Substitutions in a nanobody against a metal-sensing transcriptional repressor

The target, a metal-sensing transcriptional repressor: MHTHHSDTHQSHPAIVKRLRRAGGHLNSIVEMIEQGRSCLDIAQQLQAVEKAIQQAKKTLIQDHLDHCLEDVVGPLARDQRESMAEFKEITRYL

The starting nanobody, numbered sequentially along its chain: QVQLQESGGGLVQAGGSLRLSCAASGRTGGLIYIGWFRQAPGKEREFVAAISIPTGTTYDADSVKGRFAISRDNAKNTVYLQMNSLKPEDTAVYYCAASEDLDDPDKAENYQYWGQGTQVTVSS

This is the structural model for those sequences.
């Protein structure tokens, strides 16, 4: 209910750009399959798309976690802040 | 496992034109971008232009828009940089680079393969 502060996340434009690029690339991969390109080439191109989507997902989740902490939790005790920071850092490895 | 070979550099008068070529060989089927960067003595490496191999989309640095055009040979793993209206400020070593990452094409850190470079010198 009290979400009148800016809802604009600084990472959203970069996420959109990355996802749009991945989408155009997926269309090209469909073309490669229809043209009978080698399976290895297709797999390598698919991996590039998968990596880009995964990075966009990680960025979105990390940005959302930061906003949730600002809006909902309020000040944390020192040891809780340290644990939350470690948790955020660990999500980079997912 | 990808090798890049630049050619076409040289000495040219201001206002003139040059065409650089970058031939990619080896395991090229995973390439996403091929692009050009340049470095003048004492300056940082600078993005010039790139082309997406699967989509054909081109990207140009503002400093070269309208003067340089990147293109590719549809049948070959060769990318060209047409440089027109050359200025002394364009003097640099030009490097071809290739990326397997679908990320920002204007960032040098996203490129895994680099050529040896070709010197372009623009005289007054």
């Amino acid at each position: 209910m009290h979400t009148h502060h800016s809802d604009t996340h600084q990472s959203h434009p970069a996420i959109v750009k990355r996802l749009r690029r991945a989408g155009g690339h997926l269309n090209s991969i469909v073309e490669m399959i229809e043209q009978g390109r080698s399976c290895l080439d297709i797999a390598q191109q698919l991996q590039a798309v998968e990596k880009a989507i995964q990075q966009a997902k990680k960025t979105l989740i990390q940005d959302h976690l930061d906003h949730c902490l600002e809006d909902v939790v309020g000040p944390l005790a020192r040891d809780q802040r340290e644990s939350m920071a470690e948790f955020k850092e660990i999500t980079r490895y997912l | 496992q990808v090798q890049l070979q630049e050619s076409g550099g040289g000495l040219v008068q201001a206002g003139g034109s040059l065409r650089l070529s970058c031939a990619a060989s080896g395991r090229t089927g995973g390439l996403i971008y091929i692009g050009w960067f340049r470095q003048a003595p004492g300056k940082e490496r600078e993005f010039v232009a790139a082309i997406s191999i699967p989509t054909g989309t081109t990207y140009d640095a503002d400093s070269v828009k309208g003067r340089f055009a990147i293109s590719r040979d549809n049948a070959k793993n060769t990318v060209y940089l047409q440089m027109n209206s050359l200025k002394p400020e364009d003097t640099a070593v030009y490097y071809c680079a290739a990326s397997e990452d679908l990320d920002d094409p204007d960032k040098a850190e996203n490129y895994q393969y680099w050529g040896q470079g070709t010197q372009v010198t623009v005289s007054s």

All structures and binding outcomes described here were computed rather than measured.

1. The first variant made D103->G in the nanobody's CDR3, where the aspartate formed a salt bridge with target R18. Predicted binding was essentially unchanged, so the starting sequence remained the working design. G103 made a backbone hydrogen bond to target R21, which may have offset the missing charge pair.

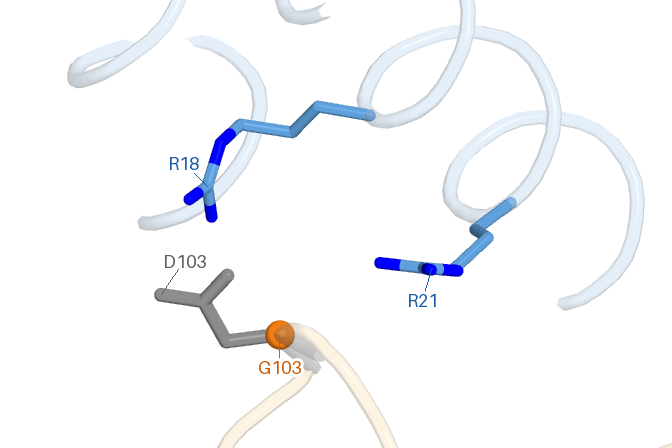
D103->G beside target R18 and R21, with the old side chain in gray, the new residue in orange and target residues in blue. Throughout, dashed lines are the polar contacts of just the one model drawn; the discussion ignores those that don't recur across predictions.

2. G30->S in CDR1 was paired with L102->F in CDR3. The G30 backbone had hydrogen-bonded to target Q44, while L102 nestled among target R21, A22, H25, A48, V49 and A52. The result was a predicted loss, and neither was kept. The complex could not be modelled reliably. Phenylalanine may be too bulky for the leucine's site, although the serine could also have contributed.

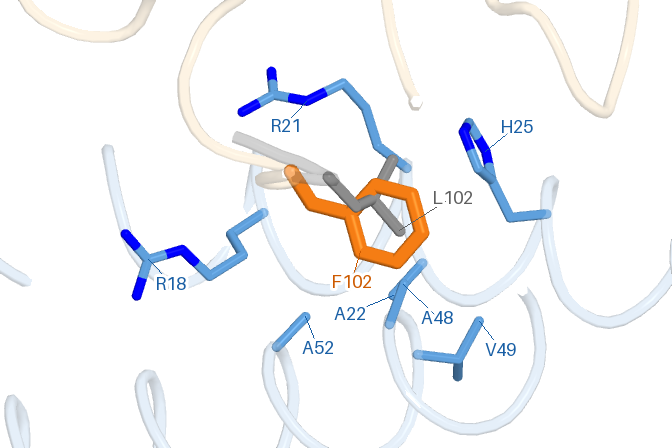
L102->F among target R18, R21, A22, H25, A48, V49 and A52.

3. L102->F was next combined with D104->G, changing the same leucine and a CDR3 aspartate that formed salt bridges with target K17 and R21. This too was discarded as a predicted loss. No trustworthy binding geometry emerged. The shared phenylalanine was the natural suspect, but removing an acid beside basic target residues offered another explanation.

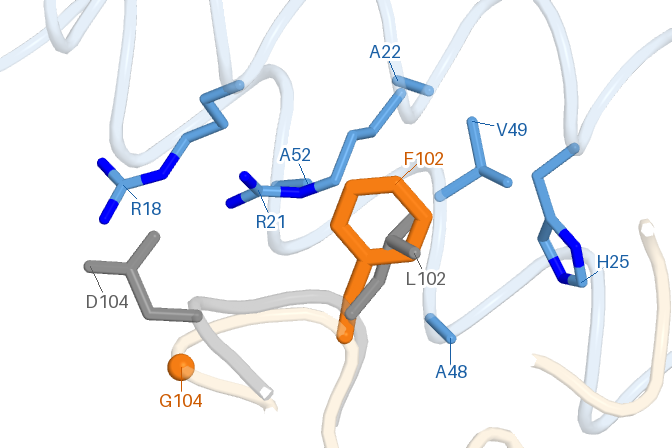
L102->F and D104->G with target residues including R18, R21, H25 and V49.

4. Another variant joined L102->F with E100->Q and P105->S, all in CDR3. Unlike the well-surrounded leucine, E100 only grazed target A48, and P105 only grazed target R21. A predicted loss left the working design as it was. Again the nanobody could not be placed with confidence. The same result with different companions suggested that a rigid aromatic ring fitted poorly at 102, though it was never tested alone.

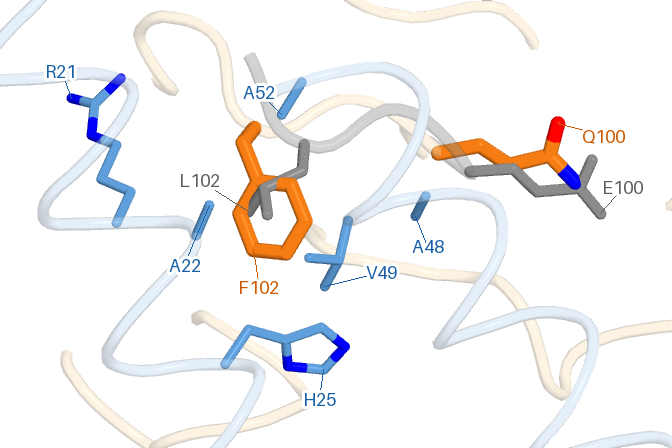
L102->F and E100->Q near target R21, A22, H25, A48, V49 and A52.

5. In CDR2, P54->L replaced a proline that rested against target H25 and made a backbone hydrogen bond to target S28. This gave a predicted gain and became the working design. The hydrogen bond disappeared, but L54 lay against target H25, S28, I29, M32 and Q45. The longer side chain probably helped by covering the hydrophobic isoleucine and methionine, which proline had not reached.

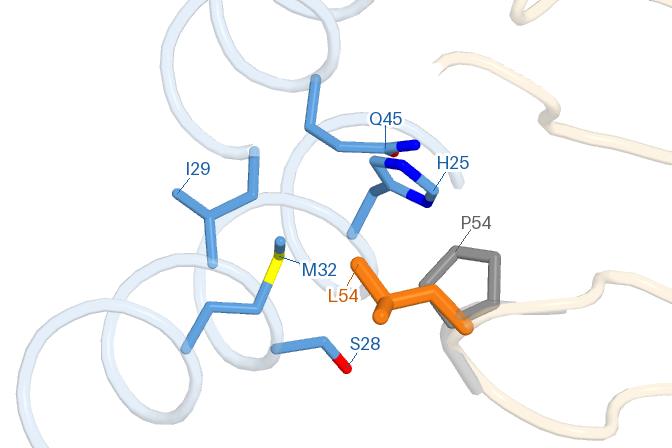
P54->L with target H25, S28, I29, M32 and Q45.

6. G30->Y and P105->L changed the glycine whose backbone bonded to target Q44 and the proline at the edge of target R21. Together they produced a predicted loss and were dropped. Y30 leaned on target Q44, its backbone bonding to Q45, and L105 met target R21. Binder R27 also engaged target L40, D41 and Q44. However, binder L102 lost target A48, and binder D104 lost its salt bridge to R21, so disturbance of CDR3 may have outweighed the additions.

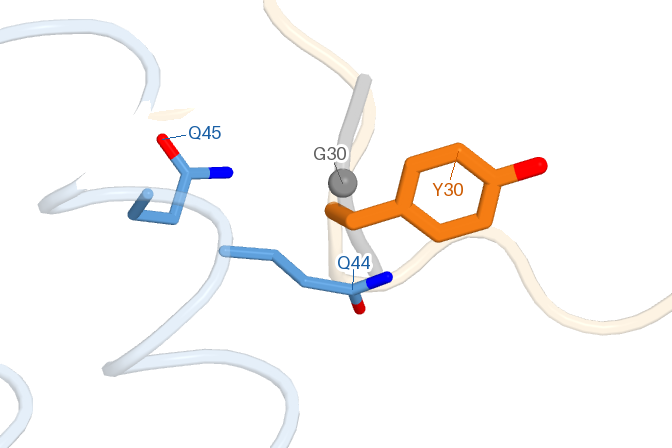
G30->Y beside target Q44 and Q45.

7. R27->Y in CDR1 came with T55->S in CDR2. Both old residues made only faint contact, R27 with target L40 and Q44, and T55 with target G24, H25 and S28. The pair was carried forward on a predicted gain. Y27 settled against target L40 and Q44 and hydrogen-bonded to D41, while S55 just brushed target S28 and binder G30 lost its bond to Q44. Tyrosine's ring and hydroxyl plausibly suited this mixed nonpolar and polar patch, but its effect was not separated from the serine's.

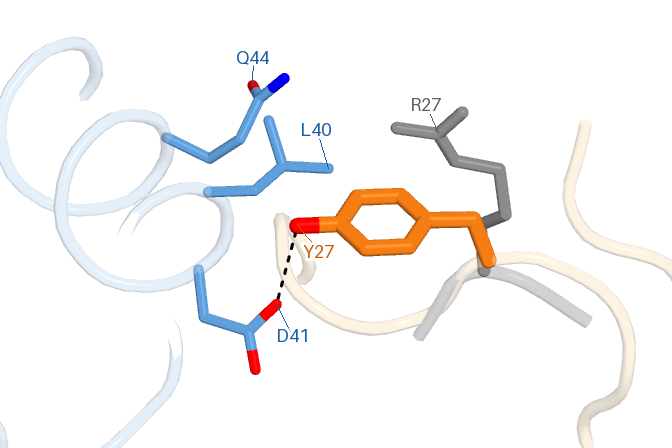
R27->Y with target L40, D41 and Q44.

8. Y33->V in CDR1 and S55->G in CDR2 shortened residues that lightly touched target R21 and S28, respectively. The predicted loss was large, and both were rejected. Neither new residue held a steady target contact, and binder L102 came away from target A22. These small contact changes did not explain so large an effect. The tyrosine may have supported the binding loops, or the glycine may have loosened CDR2.

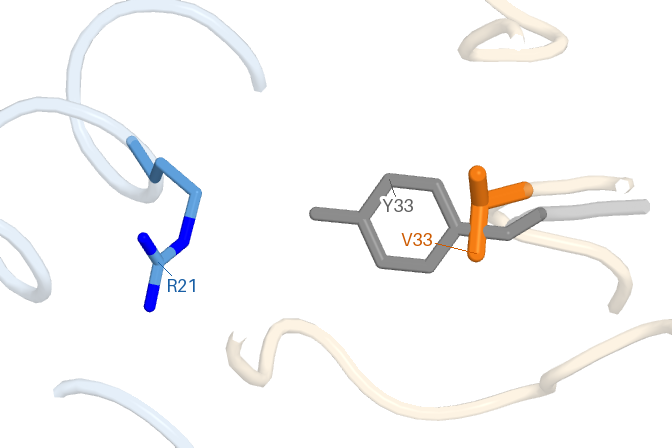
Y33->V near target R21.

9. I34->V altered a CDR1 residue with no lasting target contact, and D104->E lengthened the acid that paired with target K17 and R21. The prediction hardly moved, so the working design stood. V34 stayed off the target and E104 only skimmed R21. Binder D103 picked up a salt bridge to that arginine, possibly compensating for its neighbor.

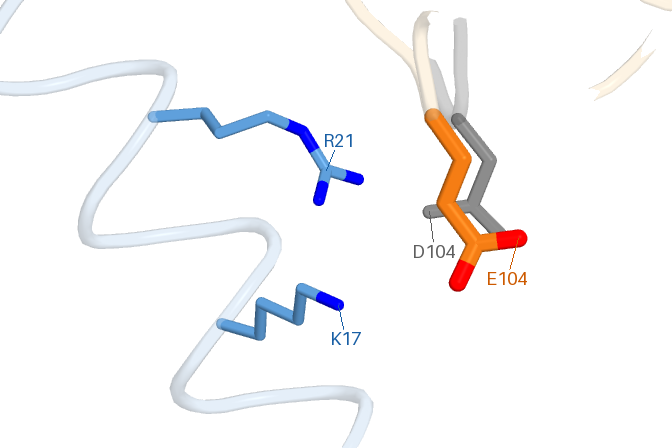
D104->E beside target K17 and R21.

10. D103->Q and P105->E shifted a negative charge along CDR3, replacing the salt-bridge partner of target R18 and the proline bordering target R21. This brought a predicted loss and was not adopted. Q103 made only glancing contact with target R21 and Q55. E105 paired with target R21, which also met binder Y59, while binder D104 switched from R21 to R18. The new salt bridge seemed to displace an existing one, and removing proline may have cost the loop some rigidity.

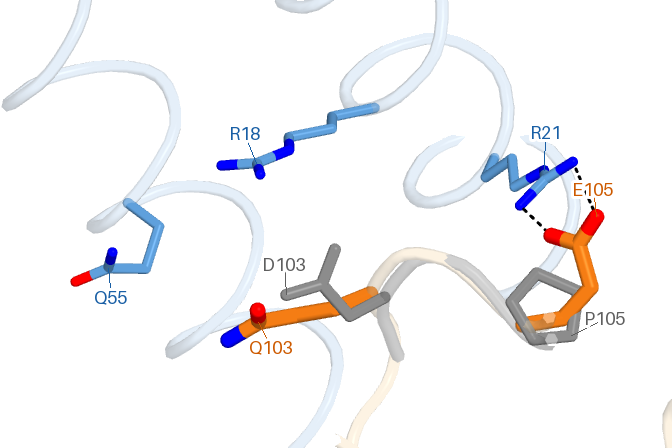
D103->Q and P105->E with target R18, R21 and Q55.

11. Y27->H, L54->S and D103->E were made together. Y27 had engaged target L40, D41 and Q44, L54 had covered target H25, S28, M32 and Q45, and D103 had paired with target R18. The variant was set aside after a predicted loss. H27 still lay on L40 and Q44 but moved its hydrogen bond to Q44, E103 kept the salt bridge, and binder G30 regained its bond to Q44. S54 scarcely reached the target, making lost hydrophobic contact the likeliest cause, though not an isolated one.

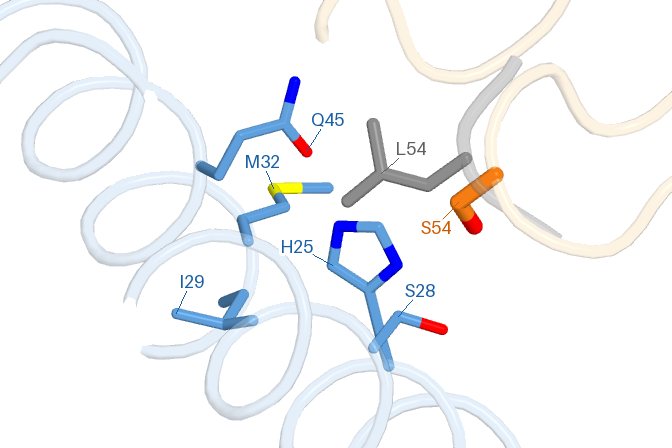
L54->S with target H25, S28, I29, M32 and Q45.

12. D104->E was then tried alone, again replacing the aspartate that bridged to target K17 and R21. There was no clear predicted gain or loss, and the aspartate stayed. E104 retained only a marginal contact with R21, suggesting that these salt bridges added little net benefit, as is common for charge pairs exposed to water.

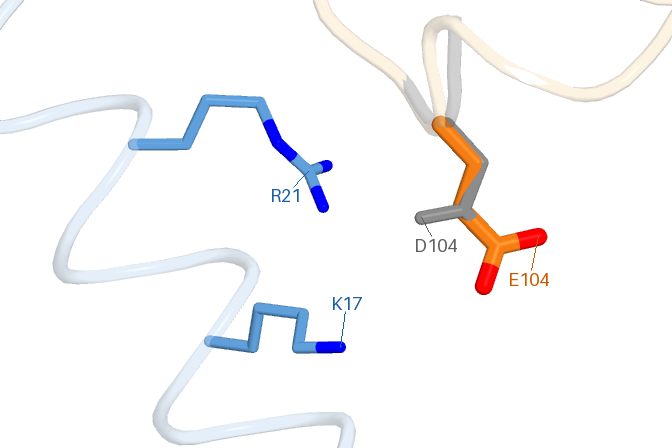
D104->E near target K17 and R21.

13. I32->V in CDR1 was combined with D101->S and D104->E in CDR3. I32 had sat against target H25 and A48, D101 had formed a salt bridge with target K51, and D104 had paired with target K17 and R21. A predicted gain made this the working design. V32 kept H25, S101 had no stable target contact, and E104 paired with target R18. Binder L102 gained a backbone hydrogen bond to target R21 while losing A22. Since D104->E alone had been neutral, the smaller residues may have let CDR3 settle differently, but no single substitution could be credited.

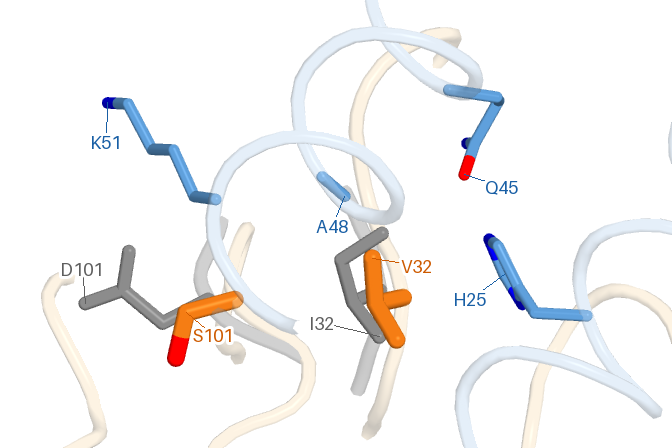
I32->V and D101->S with target H25, Q45, A48 and K51.

14. G30->L added a side chain to a CDR1 position that by now only brushed target Q44 and Q45. Predicted binding stayed about level, and glycine was retained. L30 rested on Q44, so there was apparently room for it, but laying a hydrophobic group on a polar glutamine probably offered little.

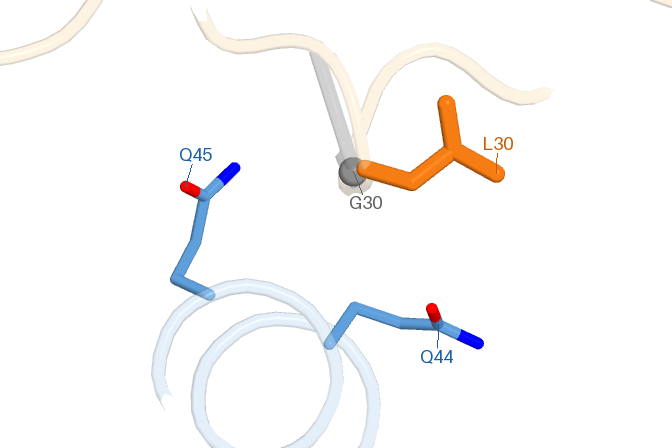
G30->L beside target Q44 and Q45.

15. P105->D replaced the CDR3 proline, which in this working design lay against target R21. It came out as a predicted loss, so proline stayed. D105 kept that contact and added a salt bridge, binder Y33 hydrogen-bonded to R21, and binder L102 regained target A22. In exchange, L102 lost both its packing and its backbone bond with R21, and binder E104 lost target R18. The aspartate may have drawn the arginine out of a better arrangement, or the loop may have needed proline's stiffness.

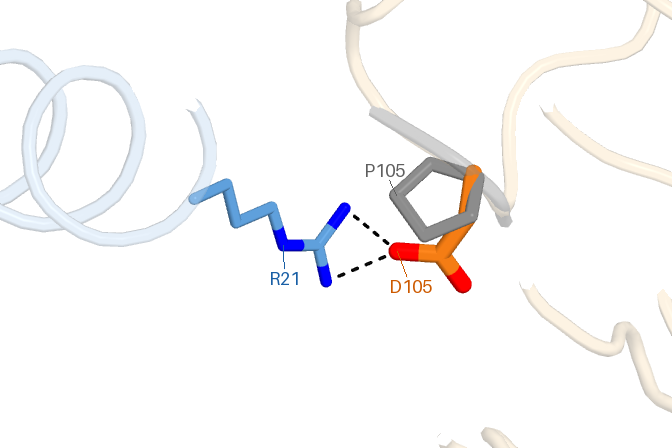
P105->D next to target R21.

16. Y27->R and E104->D restored starting residues, alongside Y33->T. Y27 had contacted target L40, D41 and Q44, E104 had paired with target R18, and Y33 had grazed target R21. A predicted loss followed, and none was kept. R27 barely reached Q44, T33 made no persistent contact, and D104 paired with R21. Binder G30 and L102 recovered their contacts with target Q44 and A22, respectively. Losing either tyrosine could have accounted for the result, consistent with variants 7 and 8.

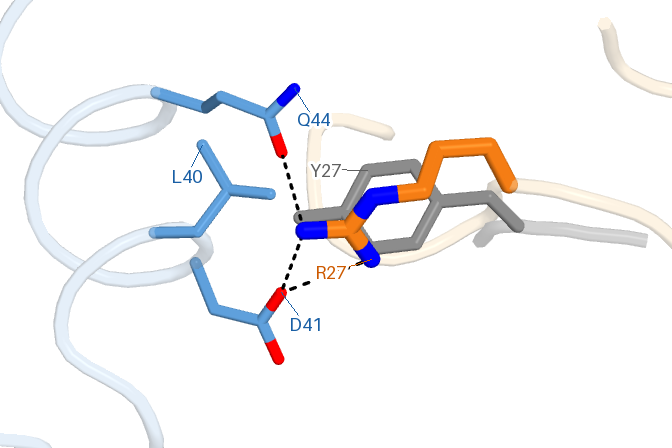
Y27->R with target L40, D41 and Q44.

17. G29->N in CDR1 accompanied L102->P and P105->A in CDR3. The G29 backbone had bonded to target Q45, and P105 had rested on target R21. L102 had fitted among target R21, H25, A48, V49 and A52, with a backbone bond to R21. This variant was rejected with a large predicted loss. Its placement was too uncertain to read contacts from. Proline at 102 would shorten the side chain and constrain the backbone, a plausible cause, although the other substitutions could also have reshaped the loops.

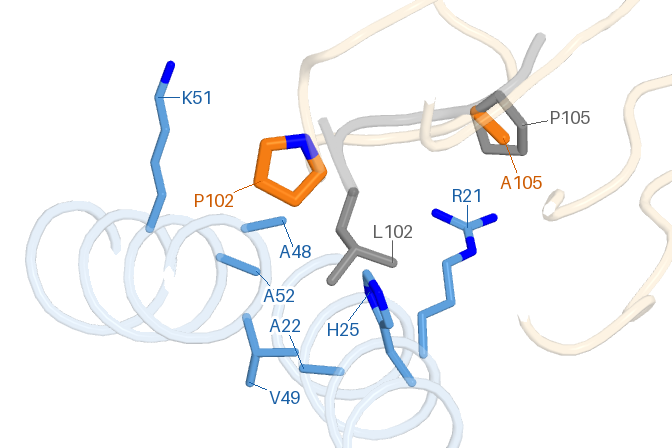
L102->P and P105->A with target R21, A22, H25, A48, V49, K51 and A52.

The best design overall was variant 13, which carried R27->Y, I32->V, P54->L, T55->S, D101->S and D104->E. It showed a large predicted gain over the start, and its interface was modelled with moderate confidence.

The final sequence: QVQLQESGGGLVQAGGSLRLSCAASGYTGGLVYIGWFRQAPGKEREFVAAISILSGTTYDADSVKGRFAISRDNAKNTVYLQMNSLKPEDTAVYYCAASESLDEPDKAENYQYWGQGTQVTVSS

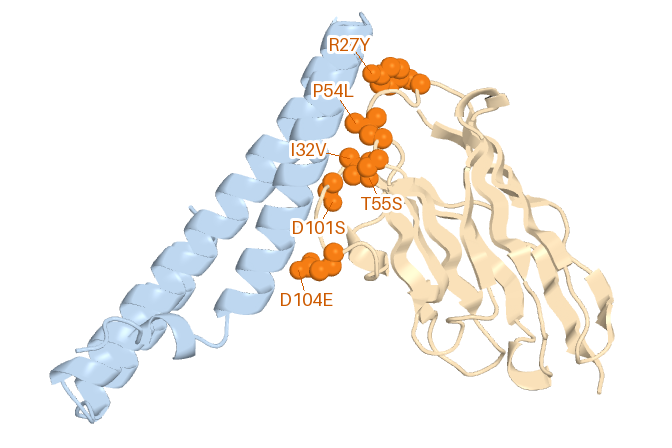
The whole final complex, with the target in pale blue, the binder in pale orange and side chains that differ from the start as orange spheres.

Against this helical target surface, the predictions favored a well-fitted, largely nonpolar side chain from each CDR. Leucine at binder 102 sat among target R21, H25, A48, V49 and A52. Leucine at 54 covered target H25, S28, M32 and Q45, and was the only gain traced to a single substitution. Tyrosine at 27 suited target L40, D41 and Q44. Around these, binder V32 met target H25, and the backbones of binder G29 and L31 bonded to target Q45.

Charge pairs appeared more negotiable. The best design had acids at binder 103 and 104 facing target R18, yet glycine at 103 had been tolerated, and the salt bridge to target K51 was given up within a predicted gain.

The predictions argued against phenylalanine or proline at binder 102 and a small polar residue at 54, and showed no benefit from enlarging G30. They also favored keeping binder Y33 and P105 despite their modest contacts, since every variant that replaced either was a predicted loss. Most of these cautions came from combined substitutions, and among the losses only P105->D was tested alone.